Client: What surface of the target are we trying to cover?

Consultant: A stretch of helices and adjoining loops on a DNA ligase ATP-dependent N-terminal domain-containing protein from an unclassified Mycobacterium. All structures and outcomes here are computed predictions, and real binding may differ.

Client: Here is the target, possibly just one domain: MLLLDVATTSDDVGSTSSRLTKVAHIAELLTRAAPDAAVVAIVVSWLSGELRQRQIGVGWAALRSRPPAASHPSLTVAGVDAAFSDIGGVSGKGAQARRAALLGSLLAAATDAEQTFLVRLAAPLRPGCRPPSPRRQP

And the starting 82-residue minibinder: DYRREFKDILVKALKSANLSKEERRRFRKEFERLLRGIESGKLSSAAIDARYRKAKSKGFSDEAVEVLFILARFYFRLFVEE

Modelled complex:
């Protein structure tokens, strides 16, 4: 399953207020993922705005520094999940720079729509930021 | 019918798990009960979590339990919390 498939579905879900339409988009995507239980679990987590790695230790500076987008989709769901684990597993001296470099390499392989999705997914959601306001979906 | 679609997704996902035919049948039935309970308003988020913990404690396949309850919680979010 391509990352683009998930990014497209996320955009389609966000572009409607209809619960039935959101469910239809998600069910169509999950039907394509369903031969692989691991892919289903990753996709559901990402559509919920969550990483199984929780956080990968990248800051906003790294997320704002977008390389030129690829013209061709090539990233898979499983490959991106593995890349997130690789980034989150970086430790030691210079870890921040290495995480930024790995993220930059991932983003350089992504199309524009995929880059937007990846940045949104990797953004920090820590309790130490601003207190979350109650959200109403339009 | 989105319950049918989500049940079909579970069945396909469980084919990749190393489960017996009887285990797959049991998980399919339990999933349908969860979705019907969600739709009727009889299951709370806490009740879903309690069933997850019970399933984990009984030594069922971790992969199958995780997929089943990930899908059930997502269904709950779509039909109750939105």
């Amino acid at each position: 399953m391509l990352l683009l498939d998930v990014a497209t579905t996320s955009d389609d879900v966000g572009s409607t207020s209809s619960r039935l339409t959101k469910v239809a988009h998600i069910a169509e995507l999950l039907t394509r993922a369903a031969p692989d239980a691991a892919v289903v679990a990753i996709v559901v987590s990402w559509l919920s705005g969550e990483l199984r790695q929780r956080q990968i230790g990248v800051g906003w500076a790294a997320l704002r520094s977008r390389p030129p987008a690829a013209s061709h989709p090539s990233l898979t769901v499983a490959g991106v999940d593995a890349a997130f684990s690789d980034i989150g597993g970086v430790s030691g001296k210079g870890a921040q720079a290495r995480r930024a470099a790995l993220l930059g390499s991932l983003l350089a392989a992504a199309t524009d729509a995929e880059q937007t999705f990846l940045v949104r997914l990797a953004a920090p959601l820590r309790p130490g930021c601003r207190p979350p306001s109650p959200r109403r979906q339009p | 019918d989105y319950r049918r679609e989500f049940k079909d997704i579970l069945v396909k996902a469980l084919k990749s798990a190393n489960l017996s035919k009887e285990e797959r049948r049991r998980f399919r039935k339990e999933f349908e009960r969860l979705l019907r309970g969600i739709e009727s308003g009889k299951l709370s988020s806490a009740a879903i979590d309690a069933r997850y913990r019970k399933a984990k404690s009984k030594g069922f396949s971790d992969e199958a339990v995780e997929v089943l309850f990930i899908l059930a919680r997502f269904y709950f979010r779509l039909f109750v919390e939105e």

Each trial mutates the template, meaning the best binder so far. Would I9V in helix 1, with E82P at the tail, help or hurt?

Consultant: The starting template has no reliable docking position, so its contacts are unknown. The pair is predicted to hurt, and the variant's placement is uncertain too.

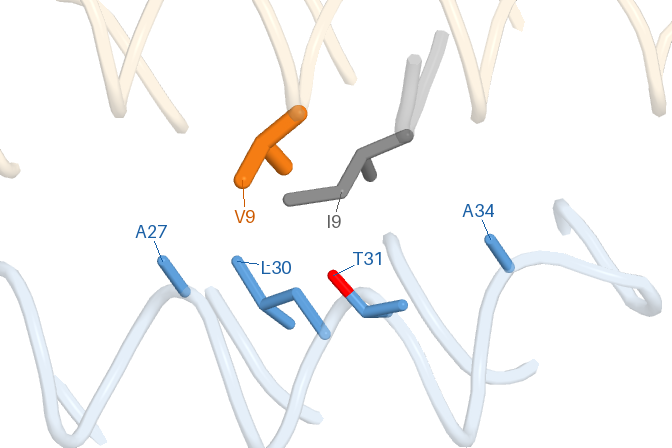
Binder mutation I9V, with the old side chain gray, the new one orange, and target A27, L30, T31 and A34 blue. These views use one predicted model apiece and draw its polar contacts as dashes; the discussion ignores those that don't recur across predictions.

Client: Would you expect F6L and I9Q in helix 1, with L78K and F79M in helix 4, to destabilise the complex?

Consultant: Yes, it is likely destabilised. Two nonpolar side chains turn polar, but without a dependable pose I can't blame either.

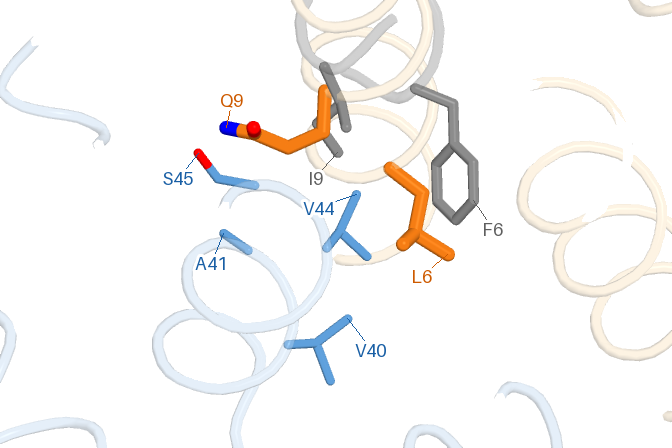
I9Q and F6L with target V40, A41, V44 and S45, the old binder overlaid on the new pose.

Client: True or false: with F6W, the loop mutation S16K, F74V and L78I, the binder holds less tightly than the template.

Consultant: True, as predicted. There is still no trustworthy interface to explain why.

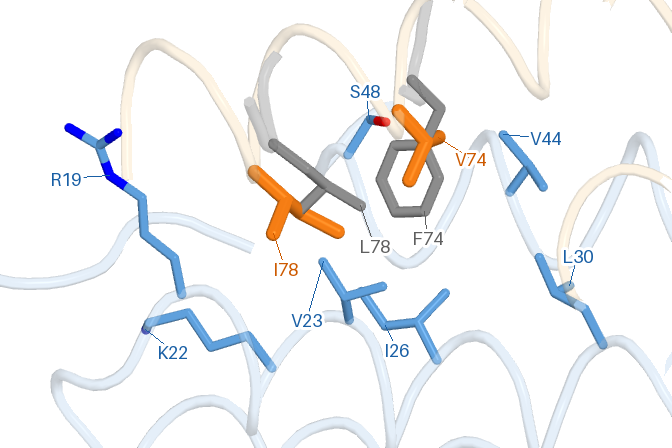
F74V and L78I with target K22, V23, I26 and V44.

Client: Is binding lost with V67S, in helix 4?

Consultant: Yes, predicted binding declines. A small hydroxyl-bearing side chain replaces a greasy one, and the docking stays unresolved.

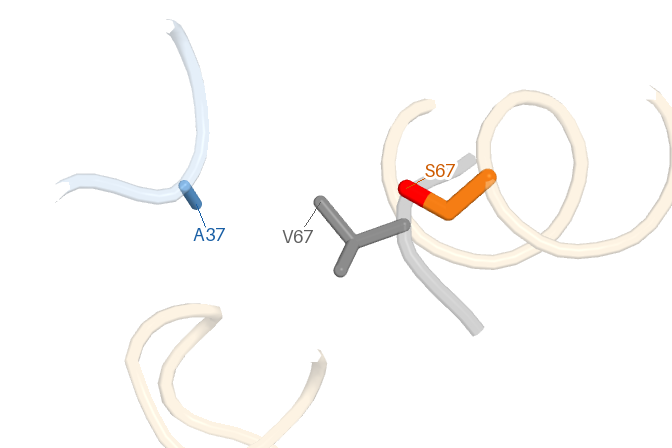
V67S with target A37.

Client: Would Y2F, K12S, S16E and E63F help or hurt?

Consultant: Hurt, the model suggests. They rearrange charges across helix 1, the loop and helix 4 without settling the pose.

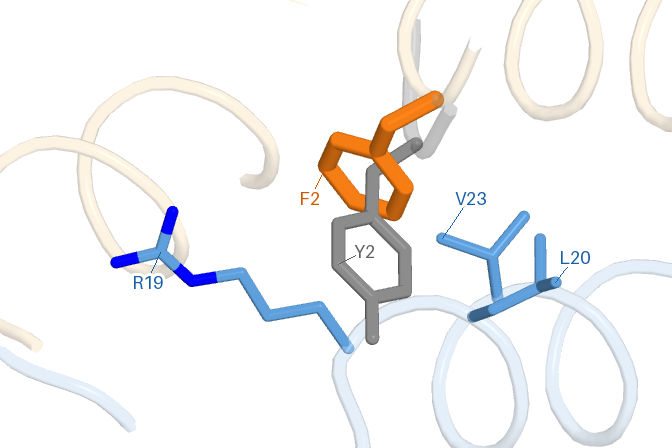
Y2F with target R19, L20 and V23, the old binder overlaid on the new pose.

Client: Would I9V, S16A, F74L and E82Q destabilise the complex?

Consultant: Probably, yes. The placement remains uncertain, and the four effects can't be separated.

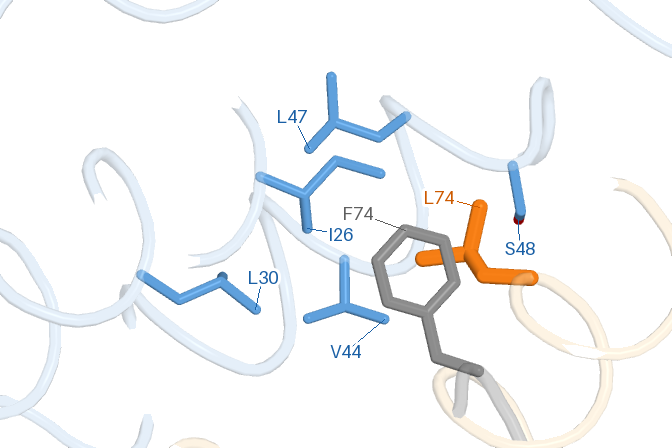
F74L with target I26, L30, V44, L47 and S48.

Client: True or false: A13W in helix 1, with F74M, weakens binding.

Consultant: True, in the prediction. One site gains bulk and the other flexibility, but no reliable contacts emerge.

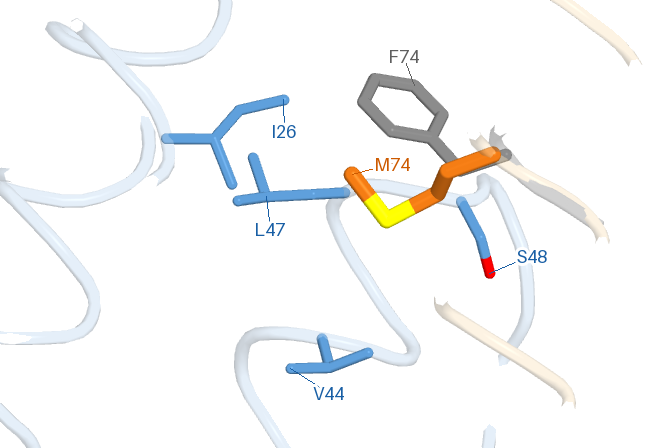
F74M with target I26, V44, L47 and S48, the old binder overlaid on the new pose.

Client: Is binding lost with I70L, F74W, R77K and E82S?

Consultant: Yes, it is expected to fall. The three helix 4 swaps keep their chemical character, and the binder still finds no definite seat.

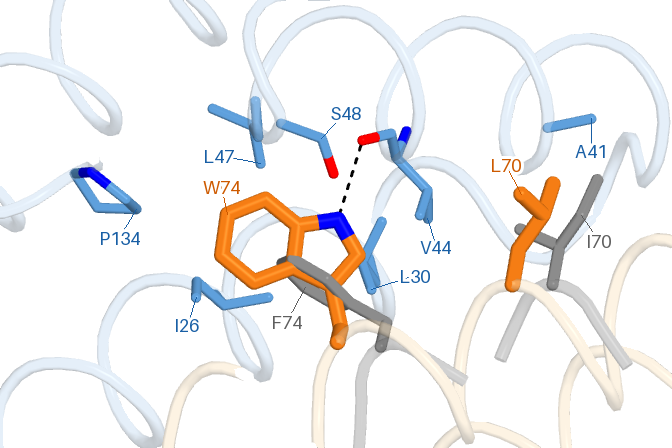
F74W and I70L with target A41, V44, L47 and S48.

Client: Would F74Y alone help or hurt?

Consultant: It is predicted to hurt. The ring only gains a hydroxyl, and I have no credible contacts to account for the drop.

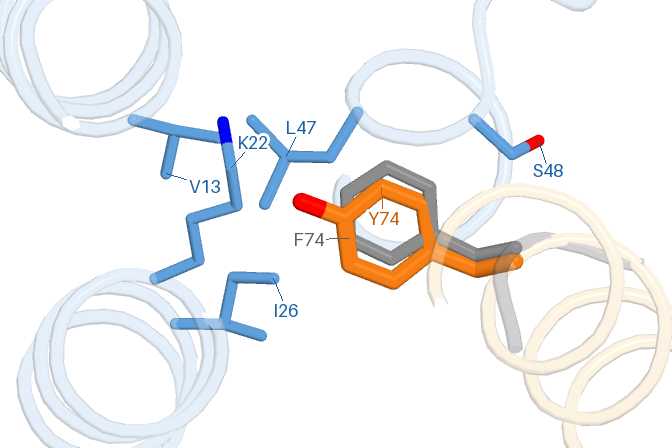
F74Y with target K22, I26, L47 and S48, the old binder overlaid on the new pose.

Client: Would you expect I70G, also in helix 4, to destabilise the complex?

Consultant: No, it is likely stabilised by a large margin, and this becomes the template. A well-defined pose appears, with G70 just grazing target V44. Glycine usually costs helix stability, so I infer that isoleucine's bulk was keeping helix 4 off the target.

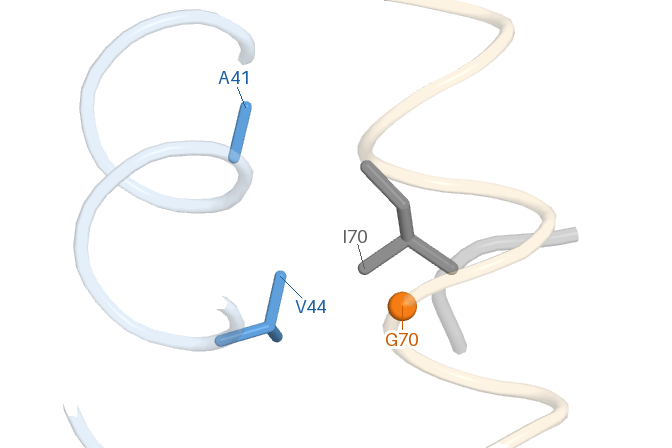
I70G with target A41 and V44.

Client: Now binder V67 rests on target A37 and V40, and binder F79 brushes target R19. True or false: V67F with F79M binds less tightly.

Consultant: True, far less tightly by prediction, and the pose becomes uncertain again. A phenyl ring at 67 may crowd the closely fitted helix, though F79M could contribute.

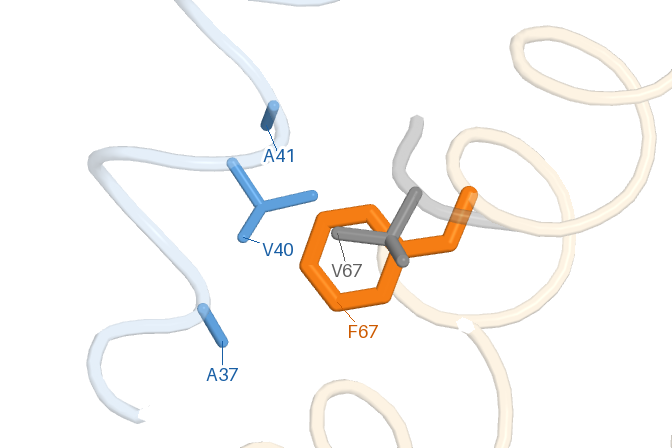
V67F with target A37, V40 and A41.

Client: In helix 1, Y2 lies against target L20 and V23, while E5 hardly reaches target A27. Is binding lost with Y2V and E5Q?

Consultant: No, predicted binding is about preserved, and the template stays. Binder V2 keeps only target V23, while binder Q5 settles against target A27. Either the changes offset each other or neither matters much.

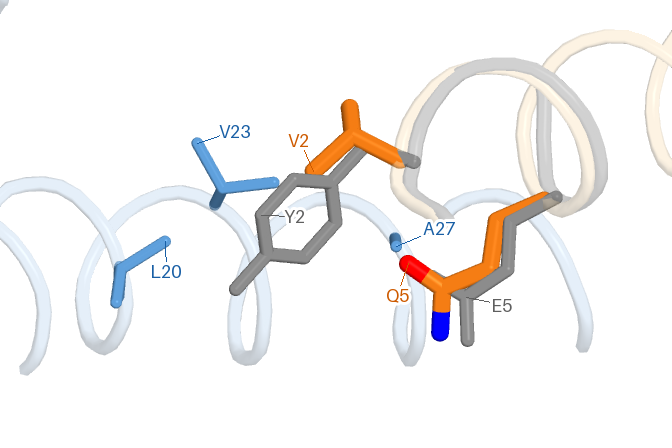
Y2V and E5Q with target L20, V23 and A27.

Client: Binder L78 and E82 both make backbone hydrogen bonds with target R19. L78 also touches target V23, and E82 leans on R19. Would L78K with E82D help or hurt?

Consultant: They are predicted to hurt badly, leaving no reliable pose. Lysine may suit neither the nonpolar valine nor the positive arginine, and aspartate has less reach, but neither mutation is isolated.

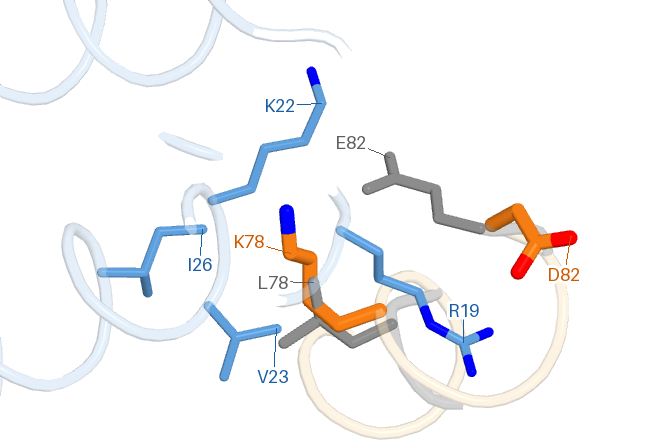
E82D and L78K with target R19, K22, V23 and I26, the variant overlaid on the template's pose.

Client: Binder I9 contacts target A27 and L30, and binder S16 hydrogen-bonds to the target backbone at P35 and A37. Binder L71 skims target L30 and V44, and binder F74 sits on target I26 and L47. Would I9M, S16P, L71Y and F74I destabilise the complex?

Consultant: Yes, likely so. On the target, M9 now meets V23, I26 and A27; P16 meets A34; Y71 meets L30 and V44; and I74 meets V44, L47 and S48. But the loop's hydrogen bonds go, binder K12 and V67 lose their packing, and binder D49 nears the like-charged target E50. Those costs may outweigh the new contacts.

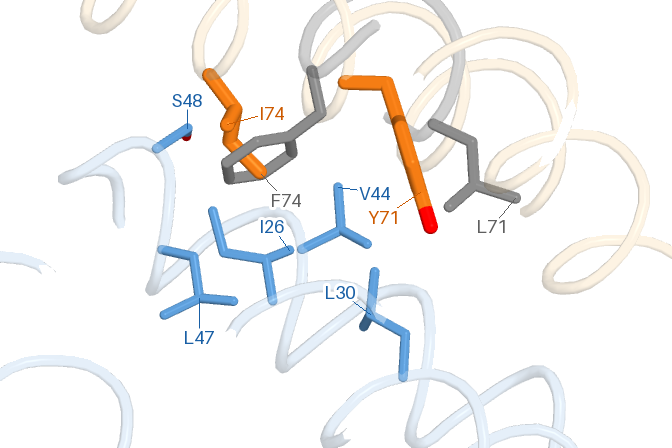
F74I and L71Y with target I26, L30, V44, L47 and S48.

Client: Binder R73 has no lasting target contact, and F74 still sits on target I26 and L47. True or false: R73K with F74L binds less tightly.

Consultant: False; it is predicted to bind far more tightly, and both carry forward. K73 forms a salt bridge with target E50, L74 keeps target L47, and binder E82 picks up target K22. The charge pair and a smaller side chain at 74 may seat the helix better, though they share the credit. F74L appeared earlier in a losing set, while I70 was still present, so context may matter.

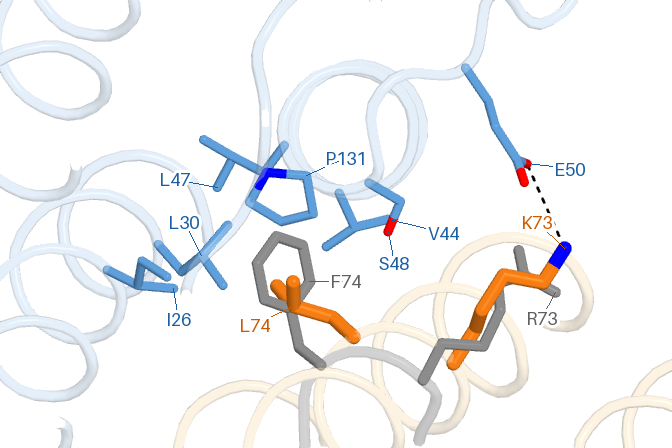
F74L and R73K with target I26, L47, S48 and E50.

Client: In helix 4, E63 touches target A38, and V80 has no consistent partner. Is binding lost with E63Q and V80I?

Consultant: No, it is expected to stay about level, so the template stands. Q63 adds target A37, and I80 remains unengaged. Binder E5 leaves target A27 and binder R77 loses a salt bridge with target E50, perhaps cancelling any gain.

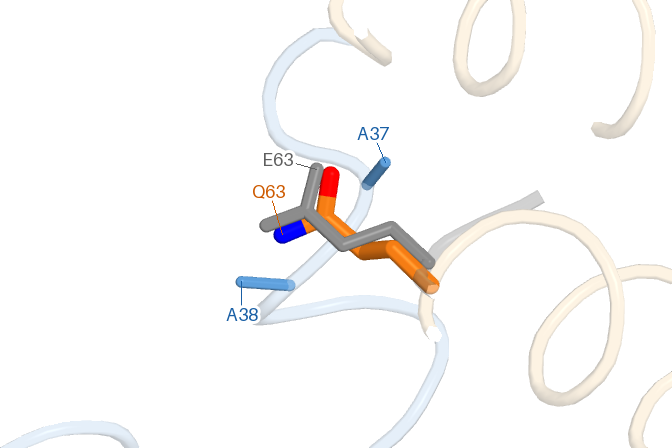
E63Q with target A37 and A38.

Client: Binder K12 lies on target A34 and P35, K15 has no regular contact, S16 bonds to the target backbone at P35 and A37, and V67 covers target A37, V40 and A41. Would K12I, K15S, S16A and V67A help or hurt?

Consultant: Help, according to the prediction, and all four are kept. The pose shifts: I12 meets target L30, S15 grazes target A34, A16 rests on target P35, and A67 lightly touches target V40 and V44. Binder E5 and F6 gain target V23 and binder I9 gains target I26, while Y2, E5 and I9 leave target L20, A27 and L30 respectively. Better nonpolar packing may repay the lost hydrogen bonds, but no single mutation can claim it.

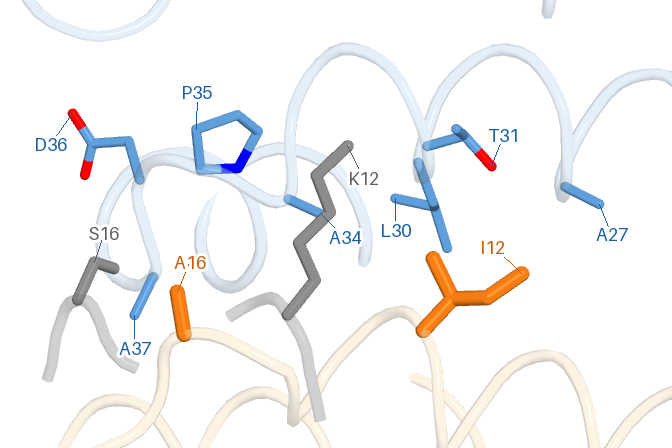
S16A and K12I with target L30, A34, P35 and A37.

Client: Which design is best overall?

Consultant: That last one, with a confidently modelled interface and far better predicted binding than the start. It carries K12I, K15S, S16A, V67A, I70G, R73K and F74L: DYRREFKDILVIALSAANLSKEERRRFRKEFERLLRGIESGKLSSAAIDARYRKAKSKGFSDEAVEALFGLAKLYFRLFVEE

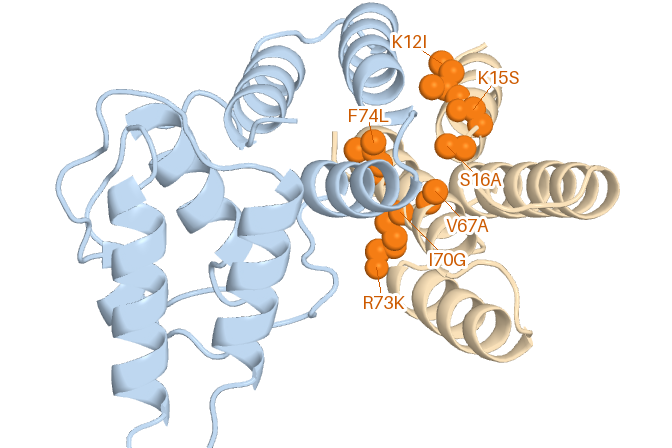
The final complex, with the target pale blue, the binder pale orange, and side chains that differ from the start as orange spheres.

Client: So what does this target want from a binder?

Consultant: The predictions favor two helices lying close against a mostly nonpolar face. Helix 4 should leave room near target V40, A41 and V44, with glycine at binder 70, the only gain traced to one mutation. Alanine at 67 is compatible with that fit. Leucines at binder 71 and 74 cover target V44, I26 and L47, while nonpolar residues at binder 6, 9 and 12 cover target V23, I26 and L30.

At the edges, they favor lysine at binder 73 facing target E50. In the final model, binder R77 also bonds to the backbone of target L47, and binder D49 pairs with target R54 despite the nearby E50. Binder positions 2, 5, 63 and 80 appear tolerant of the swaps tried. Avoid bulk at 70, and be wary of a ring at 67 or a positive charge at 78, although the evidence for those two comes only from combined mutations.